Engineer: What surface does this minibinder cover on the universal stress protein UspA from Roseateles?

The target sequence is MYAKILVPVDGSPTSNAGLAEAIRLAKLSGGEIQLLHALDLQAFAMMSSAGLGITPDNFEQIRGAGRKVLDDAAAQVTAAGIAVTTQLSESLASRVSDLVTEACRAWGGEVIVLGTHGRRGFSRALLGSDAELIVRYAEVPVLLVRGPKVD

The starting binder is MKLKFSVEEDEDGIVWIFQRLPNGSILAHTARLENPGVIRLIDEDGNEYEFYYSSSNDLFNKLKKEIQ

The predicted pose of the binder on its target:
């Protein structure tokens, strides 16, 4: 039960809180983790078309930064003794929620773990837009993990 | 042991269930109109409870009885 755990990561303290809880869950279930990081290629494409000095080398730096986010997260999972795979998503046309739910379906994930800002109550209205869409369209449960409070 | 969760139905007939866990995390589920299925809720002691349903309306009615 909950042996295949999908964890979107972006290197933030909020996503790190989600990752920590996912590792704890994997230890309990004897499960494995797939890490997902989505590159914002729409912003990159818009900056390039505007002549803002975006080059193939700059794109590789953005991709390299995204790979580092995944590698750093994967090292934490491996250090905990948990099997891990990574996926770097480079789609131009998809929202983050679409990327997350499709990756989960394609991999056969059983739960998605998301870090969120602190939440109060049990209400759909308290979700951020990406989290709401993920919960709405995921075919599996979503574990919402409170990250550190800011502001 | 009592289950602690909230349940909502949206305009499209999707049922949303939020369960607060002892560590403050929230386990969220949705159920859709046209798909039978099962929702698993966890009490404060980690015991699992399964709710089989034939539709989102069936699930909503079953869960409303559990809240009362």
């Amino acid at each position: 039960m909950y042996a295949k755990i999908l964890v979107p990561v972006d290197g933030s303290p909020t996503s790190n809180a989600g990752l920590a809880e996912a590792i704890r869950l994997a230890k309990l279930s004897g499960g494995e983790i797939q890490l997902l990081h989505a590159l914002d290629l729409q912003a990159f494409a818009m900056m390039s078309s505007a002549g803002l000095g975006i080059t193939p080398d700059n794109f590789e730096q953005i991709r390299g930064a995204g790979r580092k986010v995944l590698d750093d997260a994967a090292a934490q999972v491996t250090a905990a003794g948990i099997a891990v795979t990574t996926q770097l998503s480079e789609s131009l046309a998809s929202r983050v929620s679409d990327l997350v739910t499709e990756a989960c379906r394609a991999w056969g994930g059983e739960v998605i773990v998301l870090g969120t800002h602190g939440r109060r109550g049990f209400s759909r209205a308290l979700l951020g837009s990406d989290a709401e869409l993920i919960v709405r369209y995921a075919e599996v449960p979503v574990l919402l993990v409170r990250g550190p409070k800011v502001d | 042991m009592k289950l602690k969760f909230s349940v909502e139905e949206d305009e499209d007939g999707i049922v949303w269930i939020f369960q607060r866990l002892p560590n403050g995390s929230i386990l969220a589920h949705t159920a859709r109109l046209e798909n039978p299925g099962v929702i698993r809720l966890i009490d404060e002691d980690g015991n699992e409870y399964e709710f089989y349903y034939s539709s989102s309306n069936d699930l909503f009615n079953k869960l409303k009885k559990e809240i009362q």

Analyst: It covers a target strand, V142 to R146, a helical patch around V135, R136 and Y137, and the stretch from F122 to L127. The binder's third strand pairs with the target strand through backbone hydrogen bonds, while its first two strands reach toward F122 and R136. The structures and binding effects here are computed rather than measured, and reflect how a structure prediction model judges the interface.

Engineer: The starting design is our parent, meaning the best so far. What about changing E to L at position 8, D to R at 10, W to K at 16 and R to W at 20?

Analyst: Binder E8 hydrogen bonds to target S123 and the R124 backbone, and D10 forms a salt bridge with target R136. W16 lies against target R124, E132, V135 and R136, while R20 touches target F122 near the like charge of R146. The variant is a large predicted loss, with no reliable binding pose. Putting positive charges near R136 while removing a broad ring could explain it, but no change is isolated.

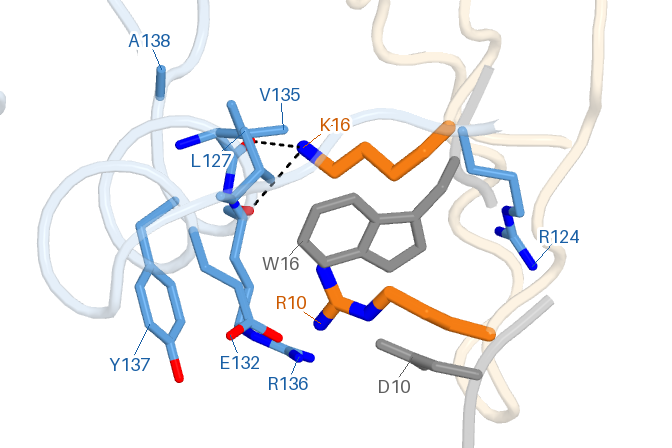
W to K at 16 and D to R at 10, with old side chains gray, new ones orange and target residues, including R124, E132 and R136, blue. Here and below, any dashes link polar atoms that lie close in one sampled model; the discussion ignores those that don't recur across predictions.

Engineer: How about W to L at position 16, F to G at 18, I to V at 26 and R to I at 32?

Analyst: Besides W16's helical contacts, this involves F18, which touches target F122, S123, R124 and L127, and I26, which pairs with and rests against target L144. Binder R32 meets target Y137 and bonds to the R136 backbone. Computed binding goes down sharply, and the binder cannot be placed with confidence. Every replacement is smaller, so lost packing is a plausible shared cause.

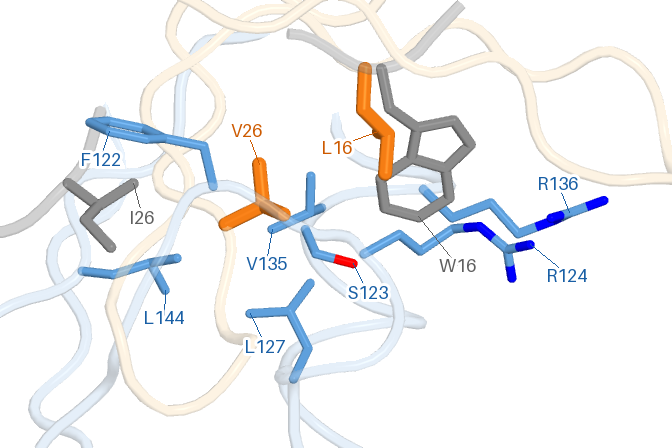
W to L at 16 and I to V at 26, laid onto the parent's pose, with target F122, R124, R136 and L144.

Engineer: And W to F at position 16 with A to R at 28?

Analyst: Both original residues touch target V135, and A28 also makes a backbone hydrogen bond with target V142. The pair is predicted to impair binding, and the pose is uncertain. Arginine may crowd the paired strands, or phenylalanine may cover too little of the helical patch.

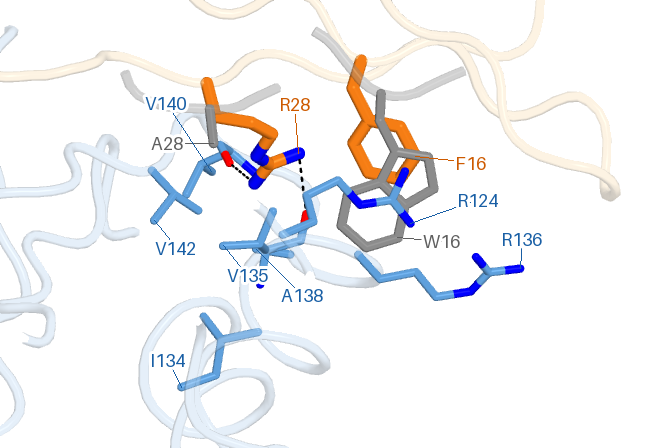
A to R at 28 and W to F at 16, with target R124, V135, R136 and V142.

Engineer: What does L to F at position 27 do?

Analyst: L27, on the pairing strand, sits against target P141 and L143. Predicted affinity is about the same, so leucine stays. The ring keeps those contacts and adds target Y2 and V142, which suggests there is room here but little reward for filling it.

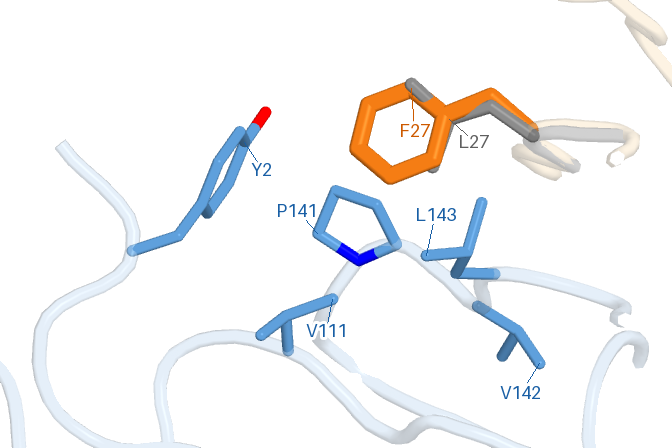
L to F at 27, with target Y2, P141, V142 and L143.

Engineer: What about R to K at position 20?

Analyst: R20, on the second strand, touches target F122 and lies near target R146. Computed binding holds steady, and the change is not kept. Lysine still touches F122, and binder T30 picks up target R136. One long, positive side chain probably stands in for the other.

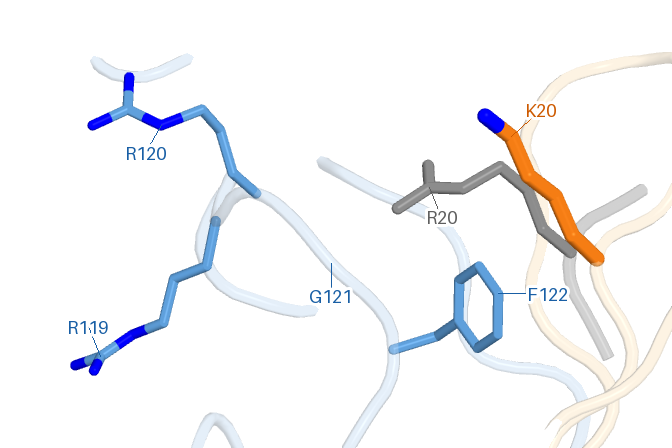
R to K at 20, with target R119, R120, G121 and F122.

Engineer: And I to V at position 42?

Analyst: I42 is on the fourth strand and has no consistent target contact. There is no clear predicted gain or loss, so the parent stands. Valine makes no steady contact either, which may be why. Binder R20 loses its contact with target F122 at no evident cost.

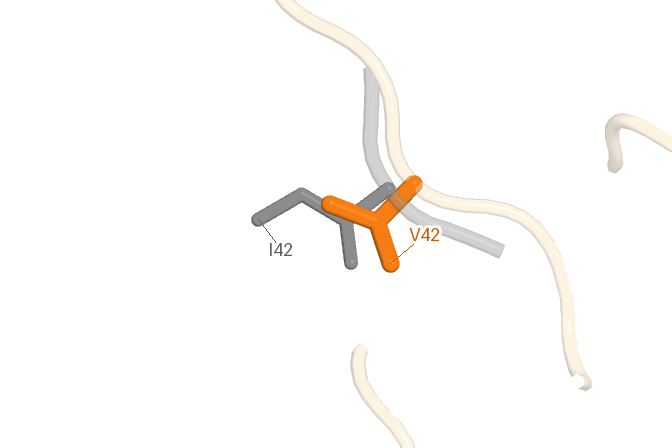
I to V at 42, with no target residue close enough to draw.

Engineer: What happens with I to T at position 14 and R to S at 32?

Analyst: I14, on the second strand, leans on target R136, and loop residue R32 engages that residue's backbone and target Y137. The variant is predicted to improve binding and becomes the parent. T14 hydrogen bonds to R136 and binder T30 now touches it too, while S32 has no lasting contact. A hydroxyl may suit the arginine's polar end, though this variant alone cannot separate the changes.

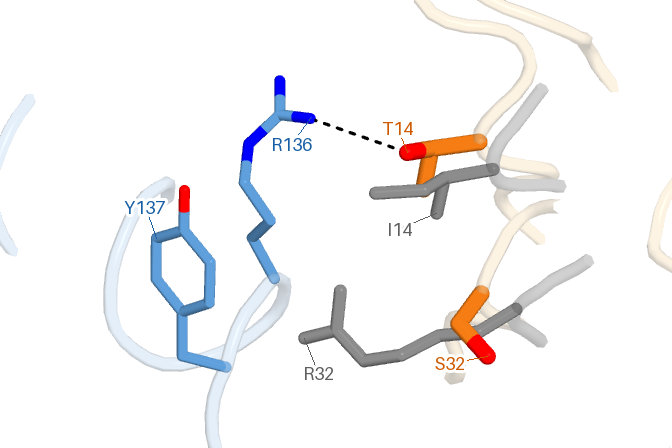
R to S at 32 and I to T at 14, with target R136 and Y137.

Engineer: From that parent, what about D to E at position 10 and L to A at 27?

Analyst: D10 pairs its charge with target R136, and L27 covers target P141 and L143. Predicted affinity is much lower, and no dependable pose emerges. Alanine may leave that nonpolar patch bare, or the longer acid may misplace the salt bridge, or both.

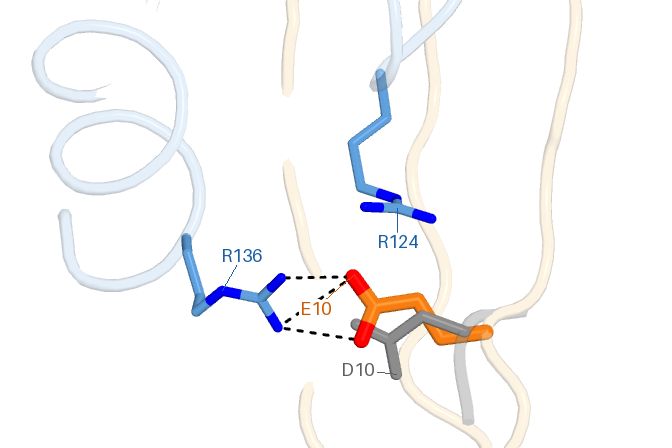
D to E at 10, with target R124 and R136.

Engineer: And S to R at position 32?

Analyst: S32 has no steady partner on the target. Restoring arginine is predicted to boost binding, and this becomes the parent. R32 hydrogen bonds to the backbones of target R136 and Y137 and lies against Y137, probably thanks to its greater reach. The binder now differs from the start only by T14, so that change is a predicted gain in its own right.

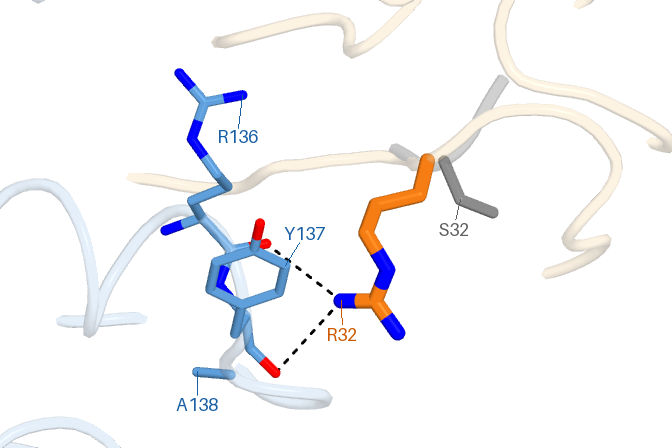
S to R at 32, with target R136, Y137 and A138.

Engineer: What does S to A at position 25 do?

Analyst: S25, on the pairing strand, touches target L143. Computed binding is essentially unchanged, and serine stays. Alanine keeps the contact, so the hydroxyl seems dispensable. Elsewhere, binder R40 loses touch with target M1.

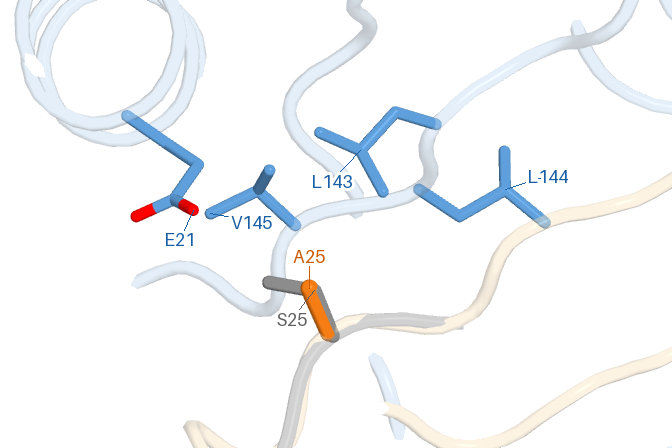
S to A at 25, with target E21, L143, L144 and V145.

Engineer: How about F to N at position 18?

Analyst: In this parent, F18 reaches from the second strand to target F122 and R124. The change is predicted to diminish binding. Asparagine holds no steady contact, and binder A28 loses target V135, although L27 gains target Y2. A small polar amide is probably a poor substitute for a ring beside F122.

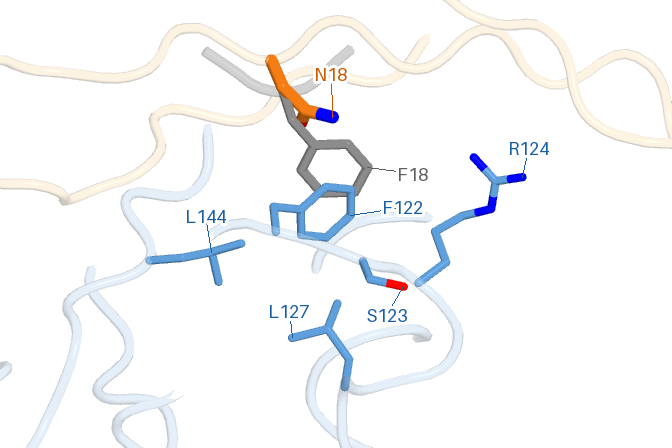
F to N at 18, with target F122, S123, R124, L127 and L144.

Engineer: And F to L at position 18?

Analyst: This replaces the same ring against target F122 and R124. Computed binding goes down, so F18 stays. Leucine touches only target S123. Taken with the asparagine result, that suggests hydrophobicity is not enough, and the ring's size or flat shape matters.

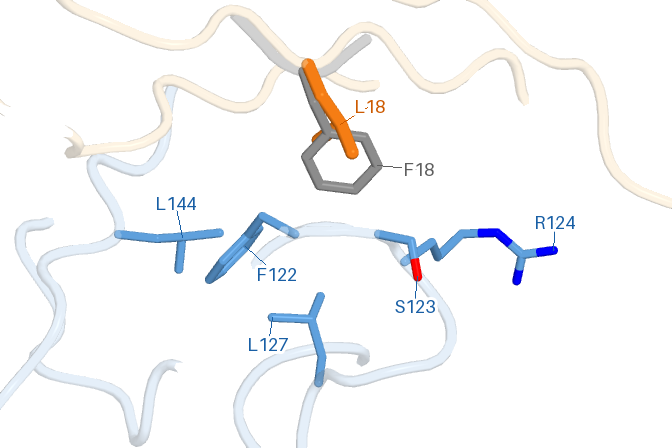
F to L at 18, with target F122, S123, R124, L127 and L144.

Engineer: What about R to H at position 32?

Analyst: R32 bonds to the target backbone at R136 and Y137 and rests on Y137. Predicted affinity is similar, and the parent keeps arginine. Histidine touches R136 and hydrogen bonds to its backbone, so it may supply the anchoring that serine lacks.

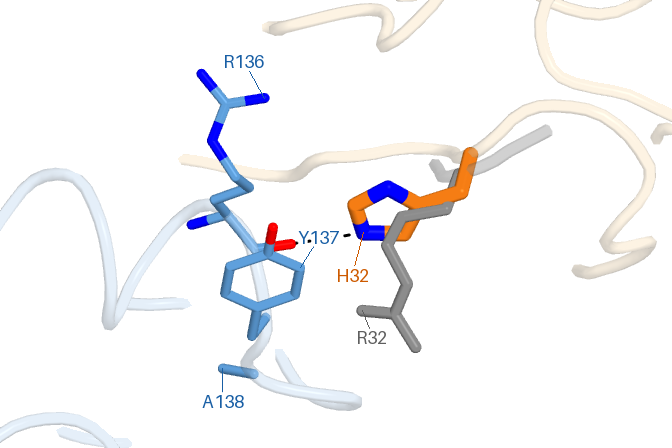
R to H at 32, with target R136, Y137 and A138.

Engineer: And I to N at position 26?

Analyst: I26 meets target L144 through both a backbone hydrogen bond and packing. The result is a predicted loss. Asparagine keeps the backbone bond and touches target F122, but no longer packs against L144. Strand pairing here apparently benefits from a nonpolar side chain next to that leucine.

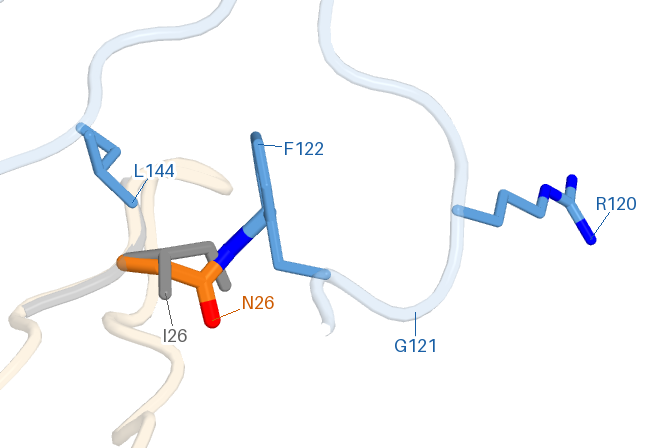
I to N at 26, with target R120, G121, F122 and L144.

Engineer: What does Q to N at position 19 do?

Analyst: Q19 is on the second strand, without a regular target contact. Computed binding goes up, and this becomes the parent. N19 has no regular contact either. Its neighbor F18 gains target L144, while binder T30 and R40 lose target R136 and M1, respectively. The strand may settle differently, but the contacts do not clearly explain the result.

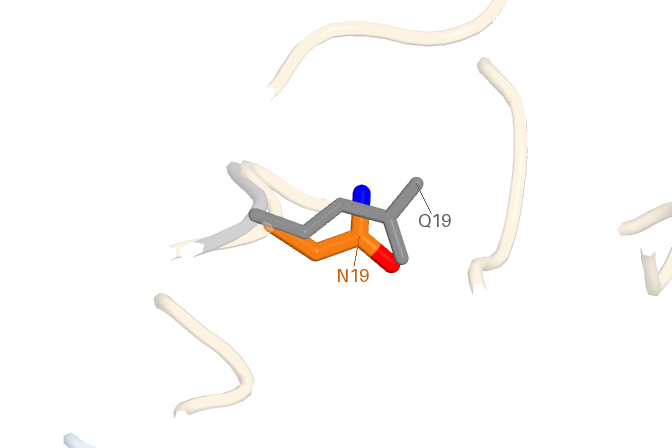
Q to N at 19, with no target residue near enough to show.

Engineer: How about S to I at position 6, R to M at 20, E to D at 34 and N to E at 47?

Analyst: In this parent, S6 and R20 only graze target F122. E34, in a loop, and N47, on the fifth strand, have no stable target contact. Predicted affinity is higher, and all four changes are kept. I6 still just brushes F122, and the other three make no steady contact. Binder E8 trades its backbone hydrogen bond with target R124 for a salt bridge, and F18 loses target S123. That bridge, or less positive charge near target R146, may help, but no single change can take the credit.

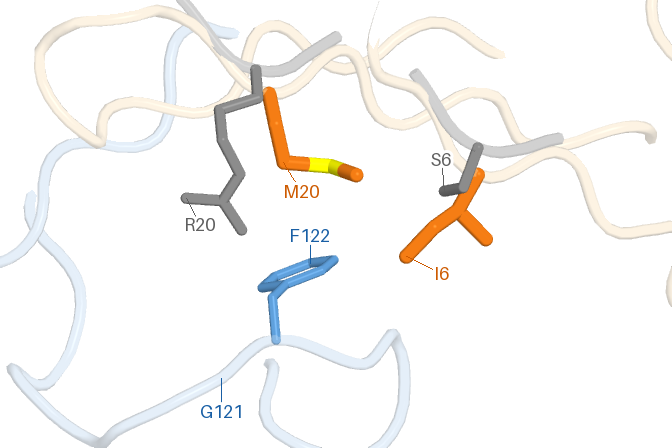
S to I at 6 and R to M at 20, with target G121 and F122.

Engineer: Which design comes out best overall?

Analyst: That variant, which carries I6, T14, N19, M20, D34 and E47. It is a large predicted gain over the start, with a confidently modelled interface.

Its sequence is MKLKFIVEEDEDGTVWIFNMLPNGSILAHTARLDNPGVIRLIDEDGEEYEFYYSSSNDLFNKLKKEIQ

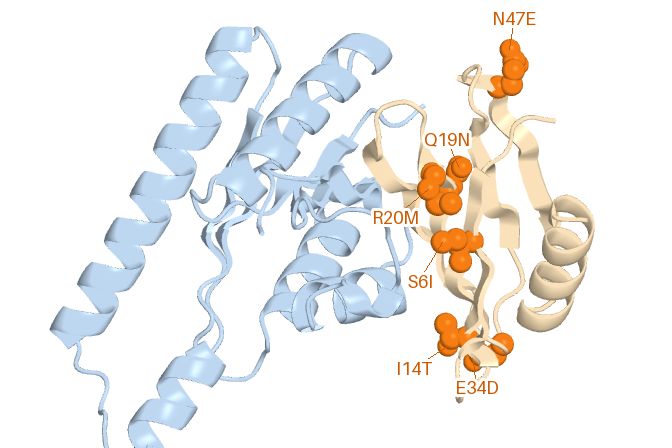
The whole final complex, with the target pale blue, the binder pale orange and side chains that differ from the start as orange spheres.

Engineer: So what does this target want from a binder?

Analyst: The predictions favor a strand that pairs with target V142 and L144, with a nonpolar side chain at binder position 26 and leucine or phenylalanine at 27. They favor phenylalanine at 18 against target F122, threonine over isoleucine at 14, and arginine or histidine at 32, within reach of target R136 and Y137. The best design also keeps W16 across the helical patch, a small A28 against target V135, and acids at 8, 10 and 12 facing target R124 and R136, though none of these is tested alone.

They disfavor asparagine or leucine at 18, asparagine at 26 and serine at 32. The combined changes also argue, less directly, against shrinking several packing residues together or placing positive charges at 10, 16 or 28.